The target was a putative dehydrogenase from the archaeal class Thermoprotei, and the sequence used may represent just one of its domains.

Target sequence: MRIAVVGSRGFGTVHLAAMSRLRDEGLDIEYYTYSSSEQEARSLAERFGAAGYFTSYDEVLSSRVDAVDLVVSHDAHAIMAIRAFSAGKHVILEKPMTRTLEEAQAIVEAAERSASGS

The site centred on an exposed strand edge, target H90 to K95, with helical surfaces on either side. One included target F85 and T100 to V108, and the other ran from about target F11 to L27. The starting binder, a 71-residue miniprotein, paired its second strand with that edge and laid its helix across the latter surface.

Starting binder: NPENRVFIYALSRKGITILAIRVPGSSPKRRRERPQLKKVARKLLKLLVEALEEEGGEEEEEEEEEIEVNQ

Backbone model:
Amino acid sequence: MRIAVVGSRGFGTVHLAAMSRLRDEGLDIEYYTYSSSEQEARSLAERFGAAGYFTSYDEVLSSRVDAVDLVVSHDAHAIMAIRAFSAGKHVILEKPMTRTLEEAQAIVEAAERSASGS
Amino acid sequence: NPENRVFIYALSRKGITILAIRVPGSSPKRRRERPQLKKVARKLLKLLVEALEEEGGEEEEEEEEEIEVNQ
């Protein structure tokens, strides 16, 4: 499974470290880094042993990546998740417990409205 | 019905929740991805809890919920 970790700072590096540990434990994954700065994206890929990197979200969504792990601000979660789901990518999000199911349902509904041509 | 199913896998531990939203599909590739996605989400949650709390993993039951969203 190919996973793009969409987050270049702060908690994103914790996610990348976790992906590295999962691979070392024998999970069949390839993970990629992302930053709008190519230098930063490449540096993260080298630091965490990623299989490659991306410099735009459109590039991620048009790639052979199977899933996106969204480590972005809360305001960006829904929009980016809807785009990924509409592009046929699995979506991984980190959320506070109290709103998780409602937001997941809203993301699915919004993606379905987009797919039906609105 | 199975072709239209969207699965939401939600895992919570110590106030941190991971949502994994699975794209529907019946291809062999998609079928193999379902258990992998769940495994990634479970392991990611455990590692994130460890990193945020700095006390290491306490023994606490995970809440797991898988929701089928029909269209």
């Amino acid at each position: 499974m190919r996973i793009a970790v969409v987050g270049s700072r702060g908690f994103g590096t914790v996610h990348l470290a976790a992906m590295s540990r999962l691979r070392d434990e024998g999970l069949d994954i390839e993970y990629y880094t992302y930053s709008s700065s190519e230098q930063e994206a490449r540096s993260l890929a080298e630091r965490f042993g990623a299989a490659g990197y991306f410099t735009s979200y459109d590039e991620v969504l048009s790639s052979r990546v199977d899933a996106v792990d969204l480590v972005v601000s809360h305001d960006a979660h829904a929009i980016m998740a809807i785009r990924a789901f509409s592009a046929g990518k699995h979506v991984i999000l980190e959320k506070p417990m109290t709103r998780t199911l409602e937001e997941a349902q809203a993301i699915v509904e919004a993606a379905e409205r987009s797919a039906s041509g609105s | 019905n199975p072709e239209n199913r969207v699965f939401i896998y939600a895992l919570s531990r110590k106030g941190i929740t991971i949502l994994a939203i699975r794209v529907p599909g019946s291809s062999p590739k998609r079928r193999r991805e379902r258990p992998q996605l769940k495994k990634v989400a479970r392991k990611l949650l455990k590692l994130l809890v460890e990193a945020l709390e700095e006390e290491g993993g306490e023994e606490e039951e995970e809440e797991e919920e898988e929701i089928e969203v029909n269209q």

Nothing was measured in a laboratory: all structures and effects came from computer prediction. Every edit was made in the binder, and each mutant was compared with the working design, the best found up to that point.

## Mutant 1: I21->M

Binder I21, in the second strand, packed against target F85, A104 and I107 and made a backbone hydrogen bond with target V91. Replacing it with methionine was predicted to be tolerated, with no real gain. M21 kept those contacts and also packed on V91, although binder K43 lost its salt bridge with target E25. The hydrophobic patch apparently accommodated a flexible chain as well as a branched one. The working design kept I21.

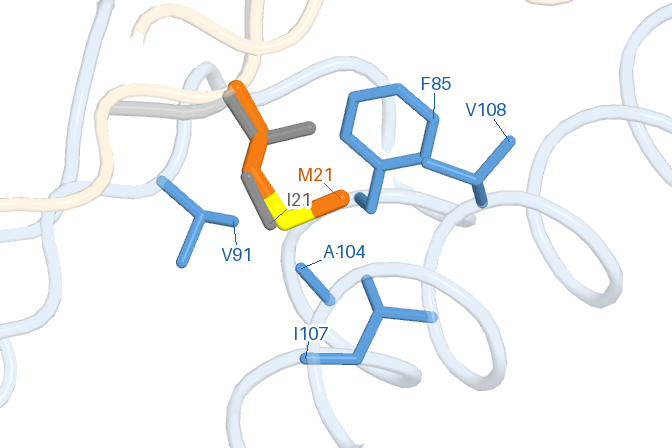
I21->M beside target F85, V91, A104 and I107, with the old side chain in gray, the new one in orange and target residues in blue. These views use one predicted model apiece and draw its polar contacts as dashes; the description keeps to bonds found in a majority of the models.

## Mutant 2: L44->N

Binder L44 lay in the helix, resting on target H15. With asparagine there, predicted affinity was far lower, and the binder could not be placed reliably on the target. Asparagine is a poor helix former, and its amide is costly to bury without hydrogen-bond partners, so either property may have been responsible. The edit was dropped.

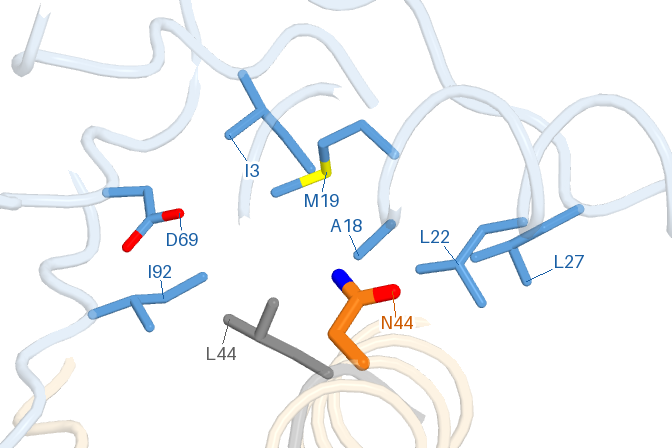
L44->N, laid onto the earlier design's pose, near target A18, M19, L22 and I92.

## Mutant 3: I21->L

This edit put leucine in place of binder I21, against target F85, A104 and I107. Predicted affinity was essentially unchanged. Like methionine, L21 preserved the packing and backbone bond and added contact with target V91, suggesting that exact shape mattered little among medium-sized hydrophobic residues. Isoleucine stayed.

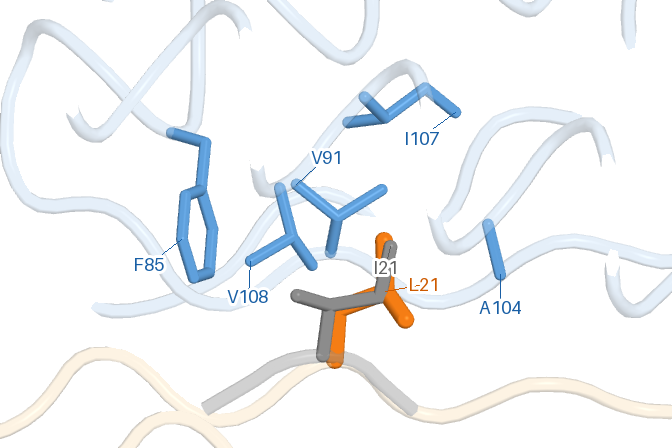
I21->L among target F85, V91, A104 and I107.

## Mutant 4: I18->H, I21->W and R30->Q

In the binder's second strand, I18 touched target E94 and I21 sat on the patch around target F85. Binder R30, in the helix, hydrogen-bonded to the backbone of target G88. The calculation disfavored the combined edits and gave no dependable binding pose. Tryptophan may have been too bulky for the patch, but the other edits could also have contributed. None was kept.

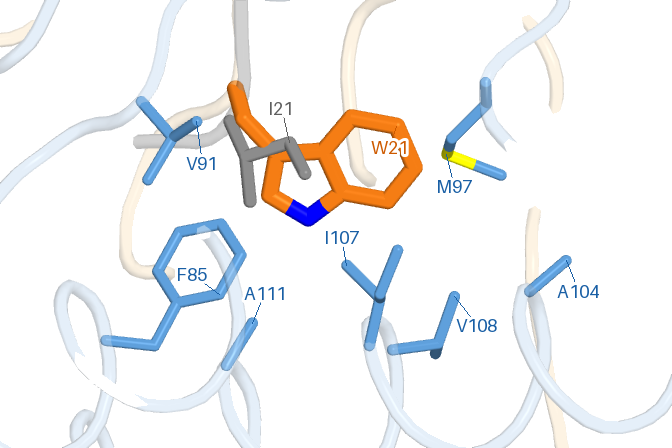
I21->W with target F85, V91, A104, I107 and V108.

## Mutant 5: T17->D, L48->I and E65->V

Binder T17 paired its backbone with target K95 and packed on target T100. Binder L48, in the helix, contacted target F11, V14 and H15, while binder E65, in the third strand, only grazed target L101. The predicted effect was neutral. D17 retained the pairing and traded T100 for packing and a hydrogen bond to the backbone of target M97. I48 kept leucine's partners, and V65 made no lasting contact. Gains and losses may have cancelled, and the working design was unchanged.

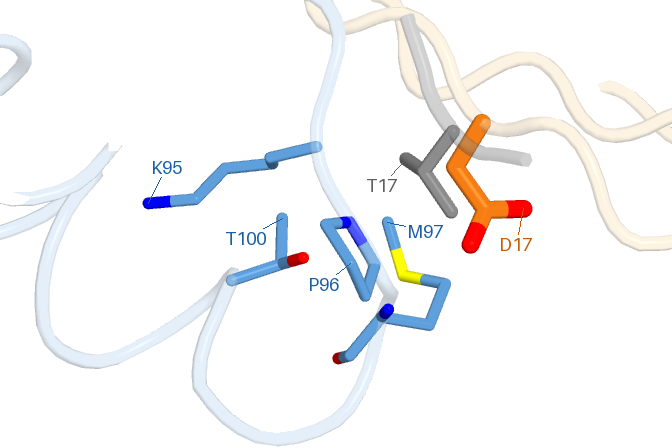
T17->D near target K95, P96, M97 and T100.

## Mutant 6: V23->Q

Binder V23, in the loop after the second strand, packed on target F85, G88, K89 and H90, and its backbone hydrogen-bonded to H90. The glutamine mutant was expected to be a stronger binder. Q23 kept all of this and added hydrogen bonds to the backbone of target F85 and K89, while binder R30 gained packing and a hydrogen bond with H90. The long amide side chain probably satisfied exposed backbone groups, which valine's side chain cannot do. This mutant became the working design.

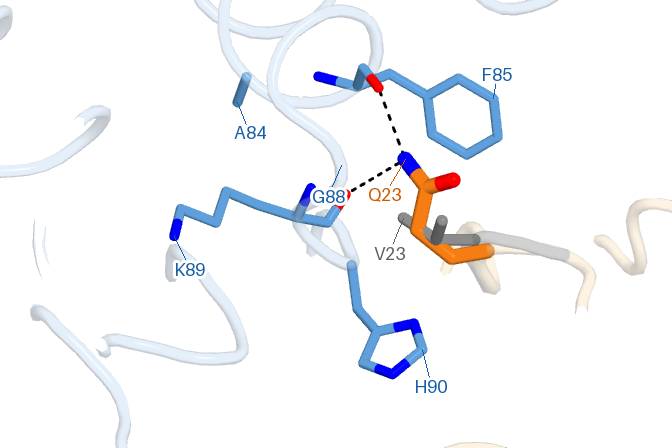
V23->Q beside target F85, G88, K89 and H90.

## Mutant 7: L19->V

Midway along the second strand, binder L19 paired its backbone with target L93 and packed on target L93, T100 and A104. Predicted affinity was higher with valine. V19 kept the pairing but packed only on T100, so the contacts did not explain the gain. One possibility is that valine, which branches at its beta carbon and favors strands, steadied the paired conformation. The edit joined Q23 in the working design.

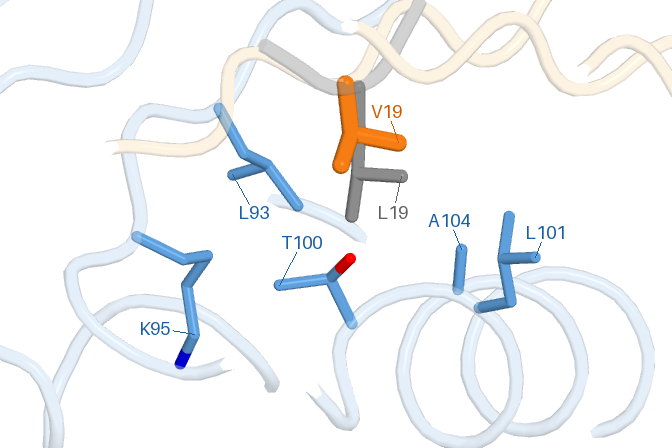
L19->V near target L93, K95, T100 and A104.

## Mutant 8: S12->K

Binder S12, in the first strand, had no consistent contact with the target. Lysine was predicted to be damaging here. K12 merely brushed target T98 and found no charged partner. The contacts offered no clear reason for the decline, and serine was retained.

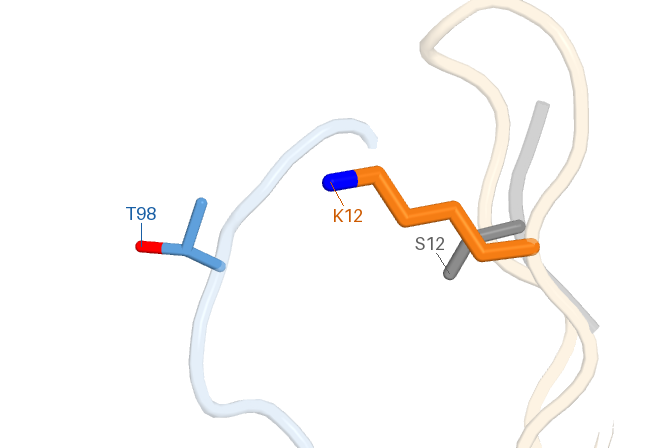
S12->K near target T98.

## Mutant 9: L44->A

In the working design, binder L44 packed on target H15 and A18. Trimming it to alanine left predicted affinity about level. A44 scarcely reached either residue, while binder L47 picked up target A17. Since alanine is small, nonpolar and helix-friendly, the earlier asparagine result probably reflected polarity or poor helix formation more than lost bulk. The edit was not adopted.

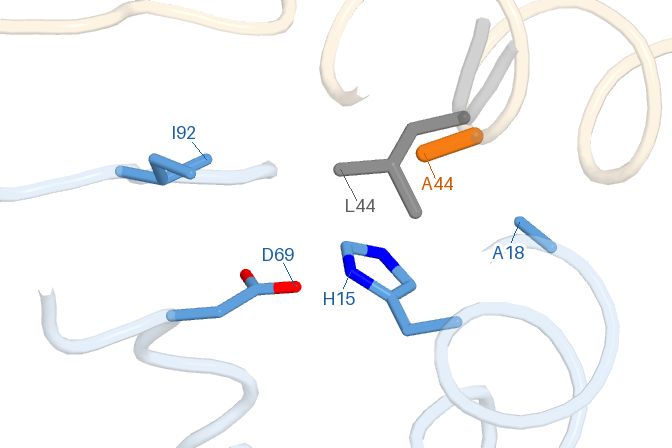
L44->A with target H15, A18, D69 and I92.

## Mutant 10: Q23->V

Binder Q23 packed on target F85, G88, K89 and H90 and hydrogen-bonded to the backbone of F85 and K89. Restoring valine, now alongside binder V19, had a strongly negative predicted effect. The packing survived, but the side-chain hydrogen bonds vanished, as did the contacts of binder R30 with H90. This mirrored mutant 6 and supported the idea that the polar bonds were what made glutamine valuable. Q23 stayed.

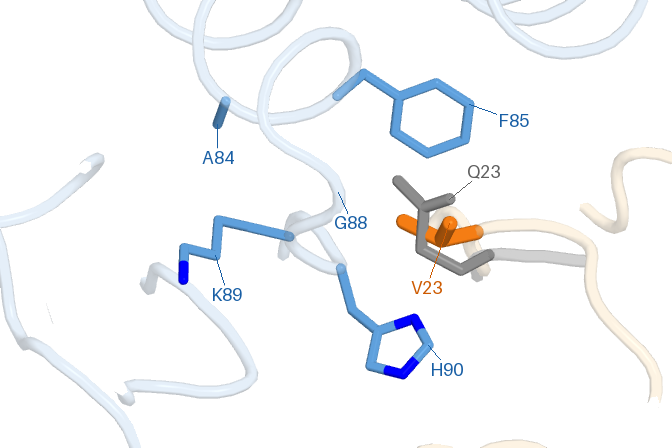
Q23->V beside target F85, G88, K89 and H90.

## Mutant 11: E33->D

Binder E33, in the helix, packed on target M1 and hydrogen-bonded to target H90, with its negative charge close to that of target D66. The aspartate mutant was expected to bind more weakly. D33 kept those contacts and added packing on H90, but still faced D66. Shortening the side chain thus left the likely repulsion in place, and may have cost flexibility and helix stability. It was set aside.

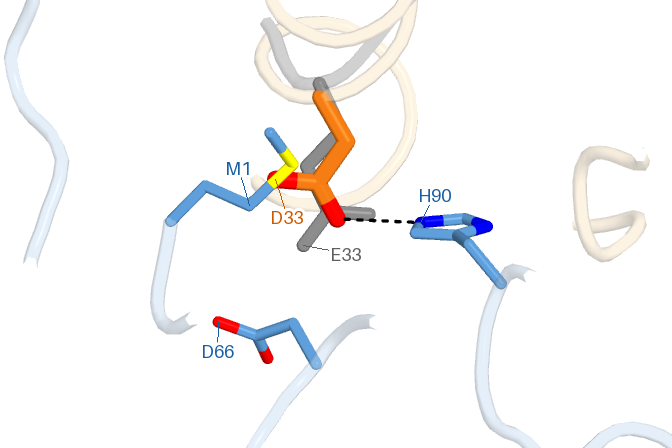
E33->D among target M1, D66 and H90.

## Mutant 12: Q36->N

From the helix, binder Q36 packed on target M1 and L27 and hydrogen-bonded to the backbone of target D28. Asparagine lowered the predicted affinity. N36 had only a glancing contact with M1, and binder K29 lost its salt bridge with target D66. The same amide on a chain one carbon shorter apparently could not reach the target's loop. Glutamine was retained.

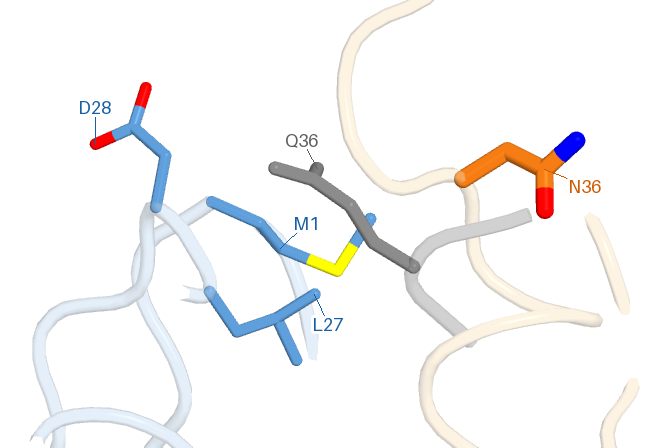
Q36->N with target M1, L27 and D28.

## Mutant 13: A10->Y, I18->V and Q23->M

Binder A10, in the first strand, hardly touched target L101. Binder I18 packed on target E94, and binder Q23 bonded to the backbone of target F85 and K89. Together, the edits were predicted to be damaging. Y10 packed on target T100, L101 and A104 and hydrogen-bonded to the L101 backbone, but V18 lost E94 and M23 lacked glutamine's side-chain bonds. Binder I21 also lost contact with target A104 and I107. Removing Q23 was a plausible cause, given mutant 10, though the effects could not be separated. All three edits were discarded.

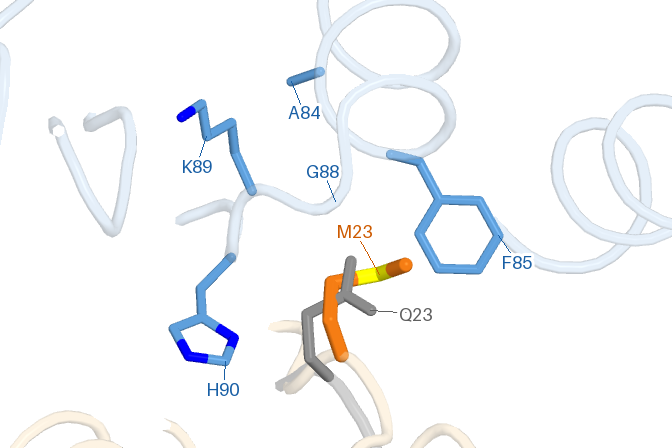
Q23->M beside target F85, G88, K89 and H90.

## Mutant 14: A51->E

Binder A51, toward the end of the helix, lay just within reach of target V14. Glutamate was predicted to be tolerated, without benefit. E51 packed on V14 but formed no salt bridge, and at this rim of the interface its charge could probably remain in water. The working design kept alanine.

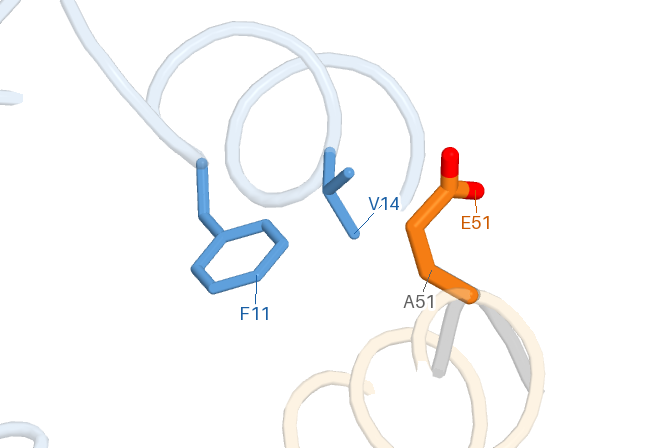
A51->E near target F11 and V14.

## Mutant 15: A10->I, A20->V and E33->Q

Binder A10 only skimmed target L101, and binder A20, in the second strand, did the same with target V91 and I92. Binder E33 contacted target M1 and H90 and sat near the like-charged target D66. The calculation favored this combination. I10 packed on target T100 and L101, and V20 packed on I92. Q33 kept its contacts with M1 and H90, and now packed on and hydrogen-bonded to D66.

Strand-friendly hydrophobic residues seemed to fill spare room, while a neutral amide turned a likely repulsion into a bond. No edit was tested alone, so the credit belonged to the set, and all three entered the working design.

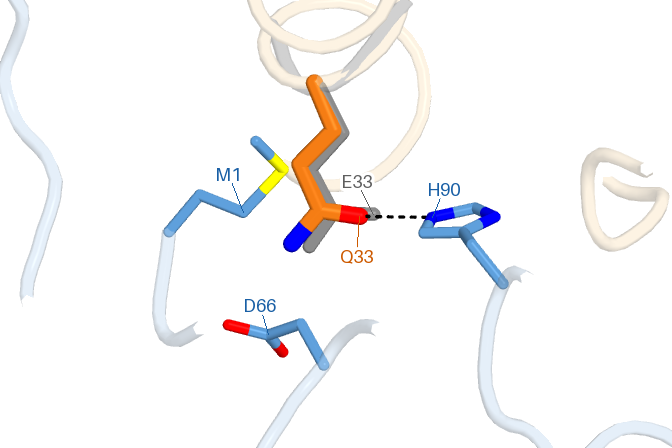
E33->Q among target M1, D66 and H90.

## Mutant 16: S12->K

Binder S12 still had no regular partner on the target when lysine was tried in the updated working design. This time the predicted effect was negligible. K12 also stayed clear of the target, so its earlier penalty may have depended on the surrounding sequence or on variation in the prediction. Serine remained.

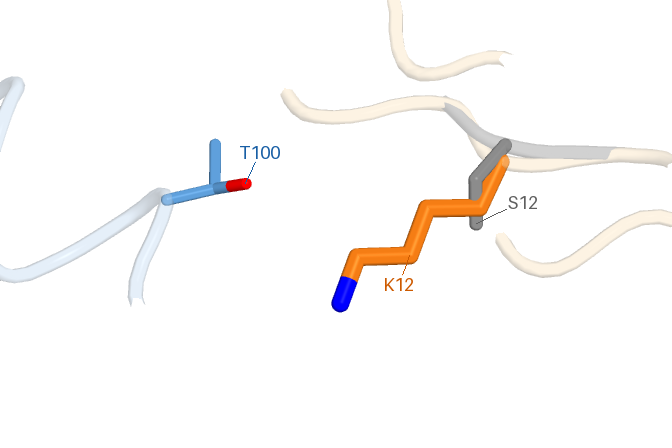
S12->K near target T100.

## Mutant 17: I18->L

Binder I18 rested on target E94 from the paired strand. Its isomer, leucine, was disfavored by the calculation. L18 still packed on E94, but binder Q36 lost its contacts with target M1, L27 and D28, and other helix residues found new ones. Losing beta branching may have altered the strand and how the helix sat beside it, an indirect explanation at best. The edit was dropped.

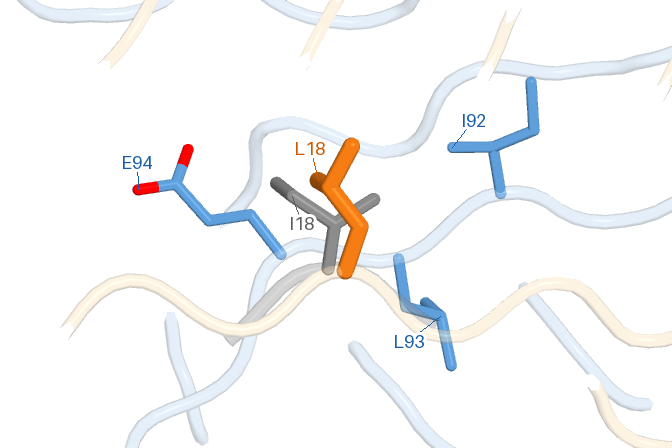
I18->L beside target I92, L93 and E94.

## Mutant 18: I18->L, Q36->E and I67->V

Binder I18 touched target E94, binder Q36 engaged target M1, L27 and D28, and binder I67, in the third strand, packed on target L101. This mutant was expected to be a weaker binder. L18 and V67 kept their partners, but E36 retained only a faint contact with M1, and binder V40 lost target M19 and L22. Glutamate cannot donate a hydrogen bond as glutamine does, and might be repelled by D28. However, I18->L was already unfavorable alone and could have accounted for the result. None was carried forward.

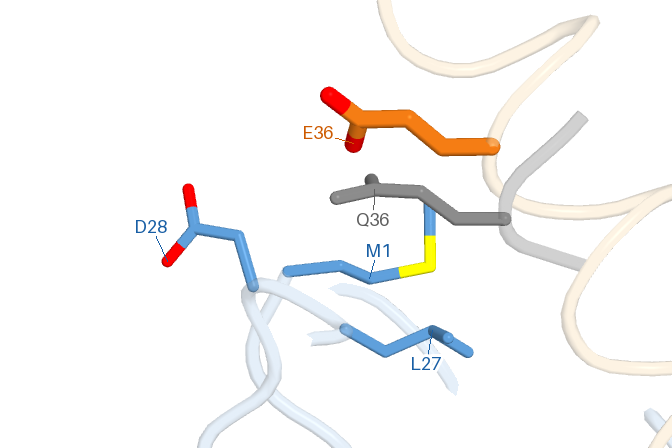
Q36->E with target M1, L27 and D28.

## Mutant 19: I67->V

Here the shortening of binder I67, which packed on target L101, was tested by itself. Predicted affinity hardly moved. V67 still reached L101, although binder V69 lost contact with target V108. Isoleucine's extra carbon seemed dispensable, making this edit an unlikely cause of the decline in mutant 18. The working design kept I67.

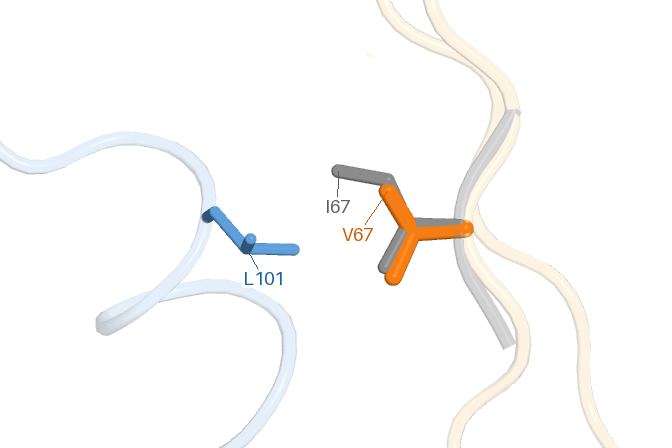
I67->V against target L101.

## The final design

The best design overall was mutant 15, which carried A10->I, L19->V, A20->V, V23->Q and E33->Q. Its interface was modelled with confidence, and its predicted affinity was far higher than that of the starting binder.

Final binder: NPENRVFIYILSRKGITIVVIRQPGSSPKRRRQRPQLKKVARKLLKLLVEALEEEGGEEEEEEEEEIEVNQ

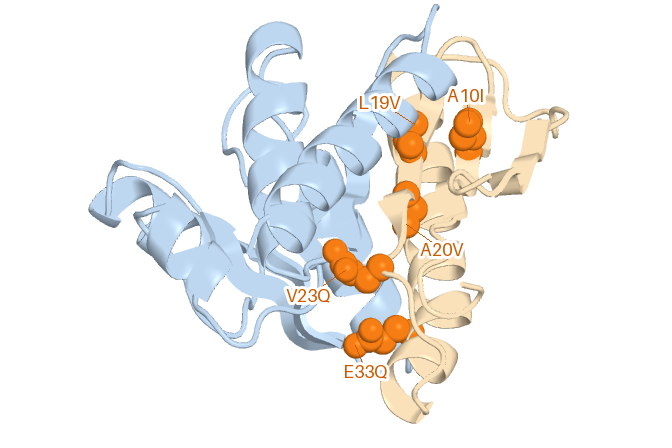
The whole final complex, with the target in pale blue, the binder in pale orange and the side chains that differ from the start as orange spheres.

## What the predictions favored against this target

The modelled interface was built on backbone pairing of binder positions 17, 19 and 21 with target K95, L93 and V91. Along this strand, the predictions favored beta-branched residues, with isoleucine over leucine at 18 and valine over leucine at 19. Position 21 accepted isoleucine, leucine or methionine against target F85, A104 and I107. Isoleucine at 10 and valine at 20 added hydrophobic packing, though their support came only from a combined mutant.

The clearest preference was for glutamine at binder position 23, where it bonded to the backbone of target F85 and K89. Glutamine was also favored over asparagine at 36, reaching target D28, and was part of the favored set at 33, between target D66 and H90. Further along the helix, binder V40, L44, L47, L48 and L52 presented a nonpolar face to target F11 through L22, although alanine sufficed at 44.

The predictions argued against asparagine at binder position 44, losing the amide at 23, and shortening the side chains at 33 or 36. Edits at the outlying binder positions 12, 51 and 67 brought no gain, and added contacts alone did not ensure a higher predicted affinity.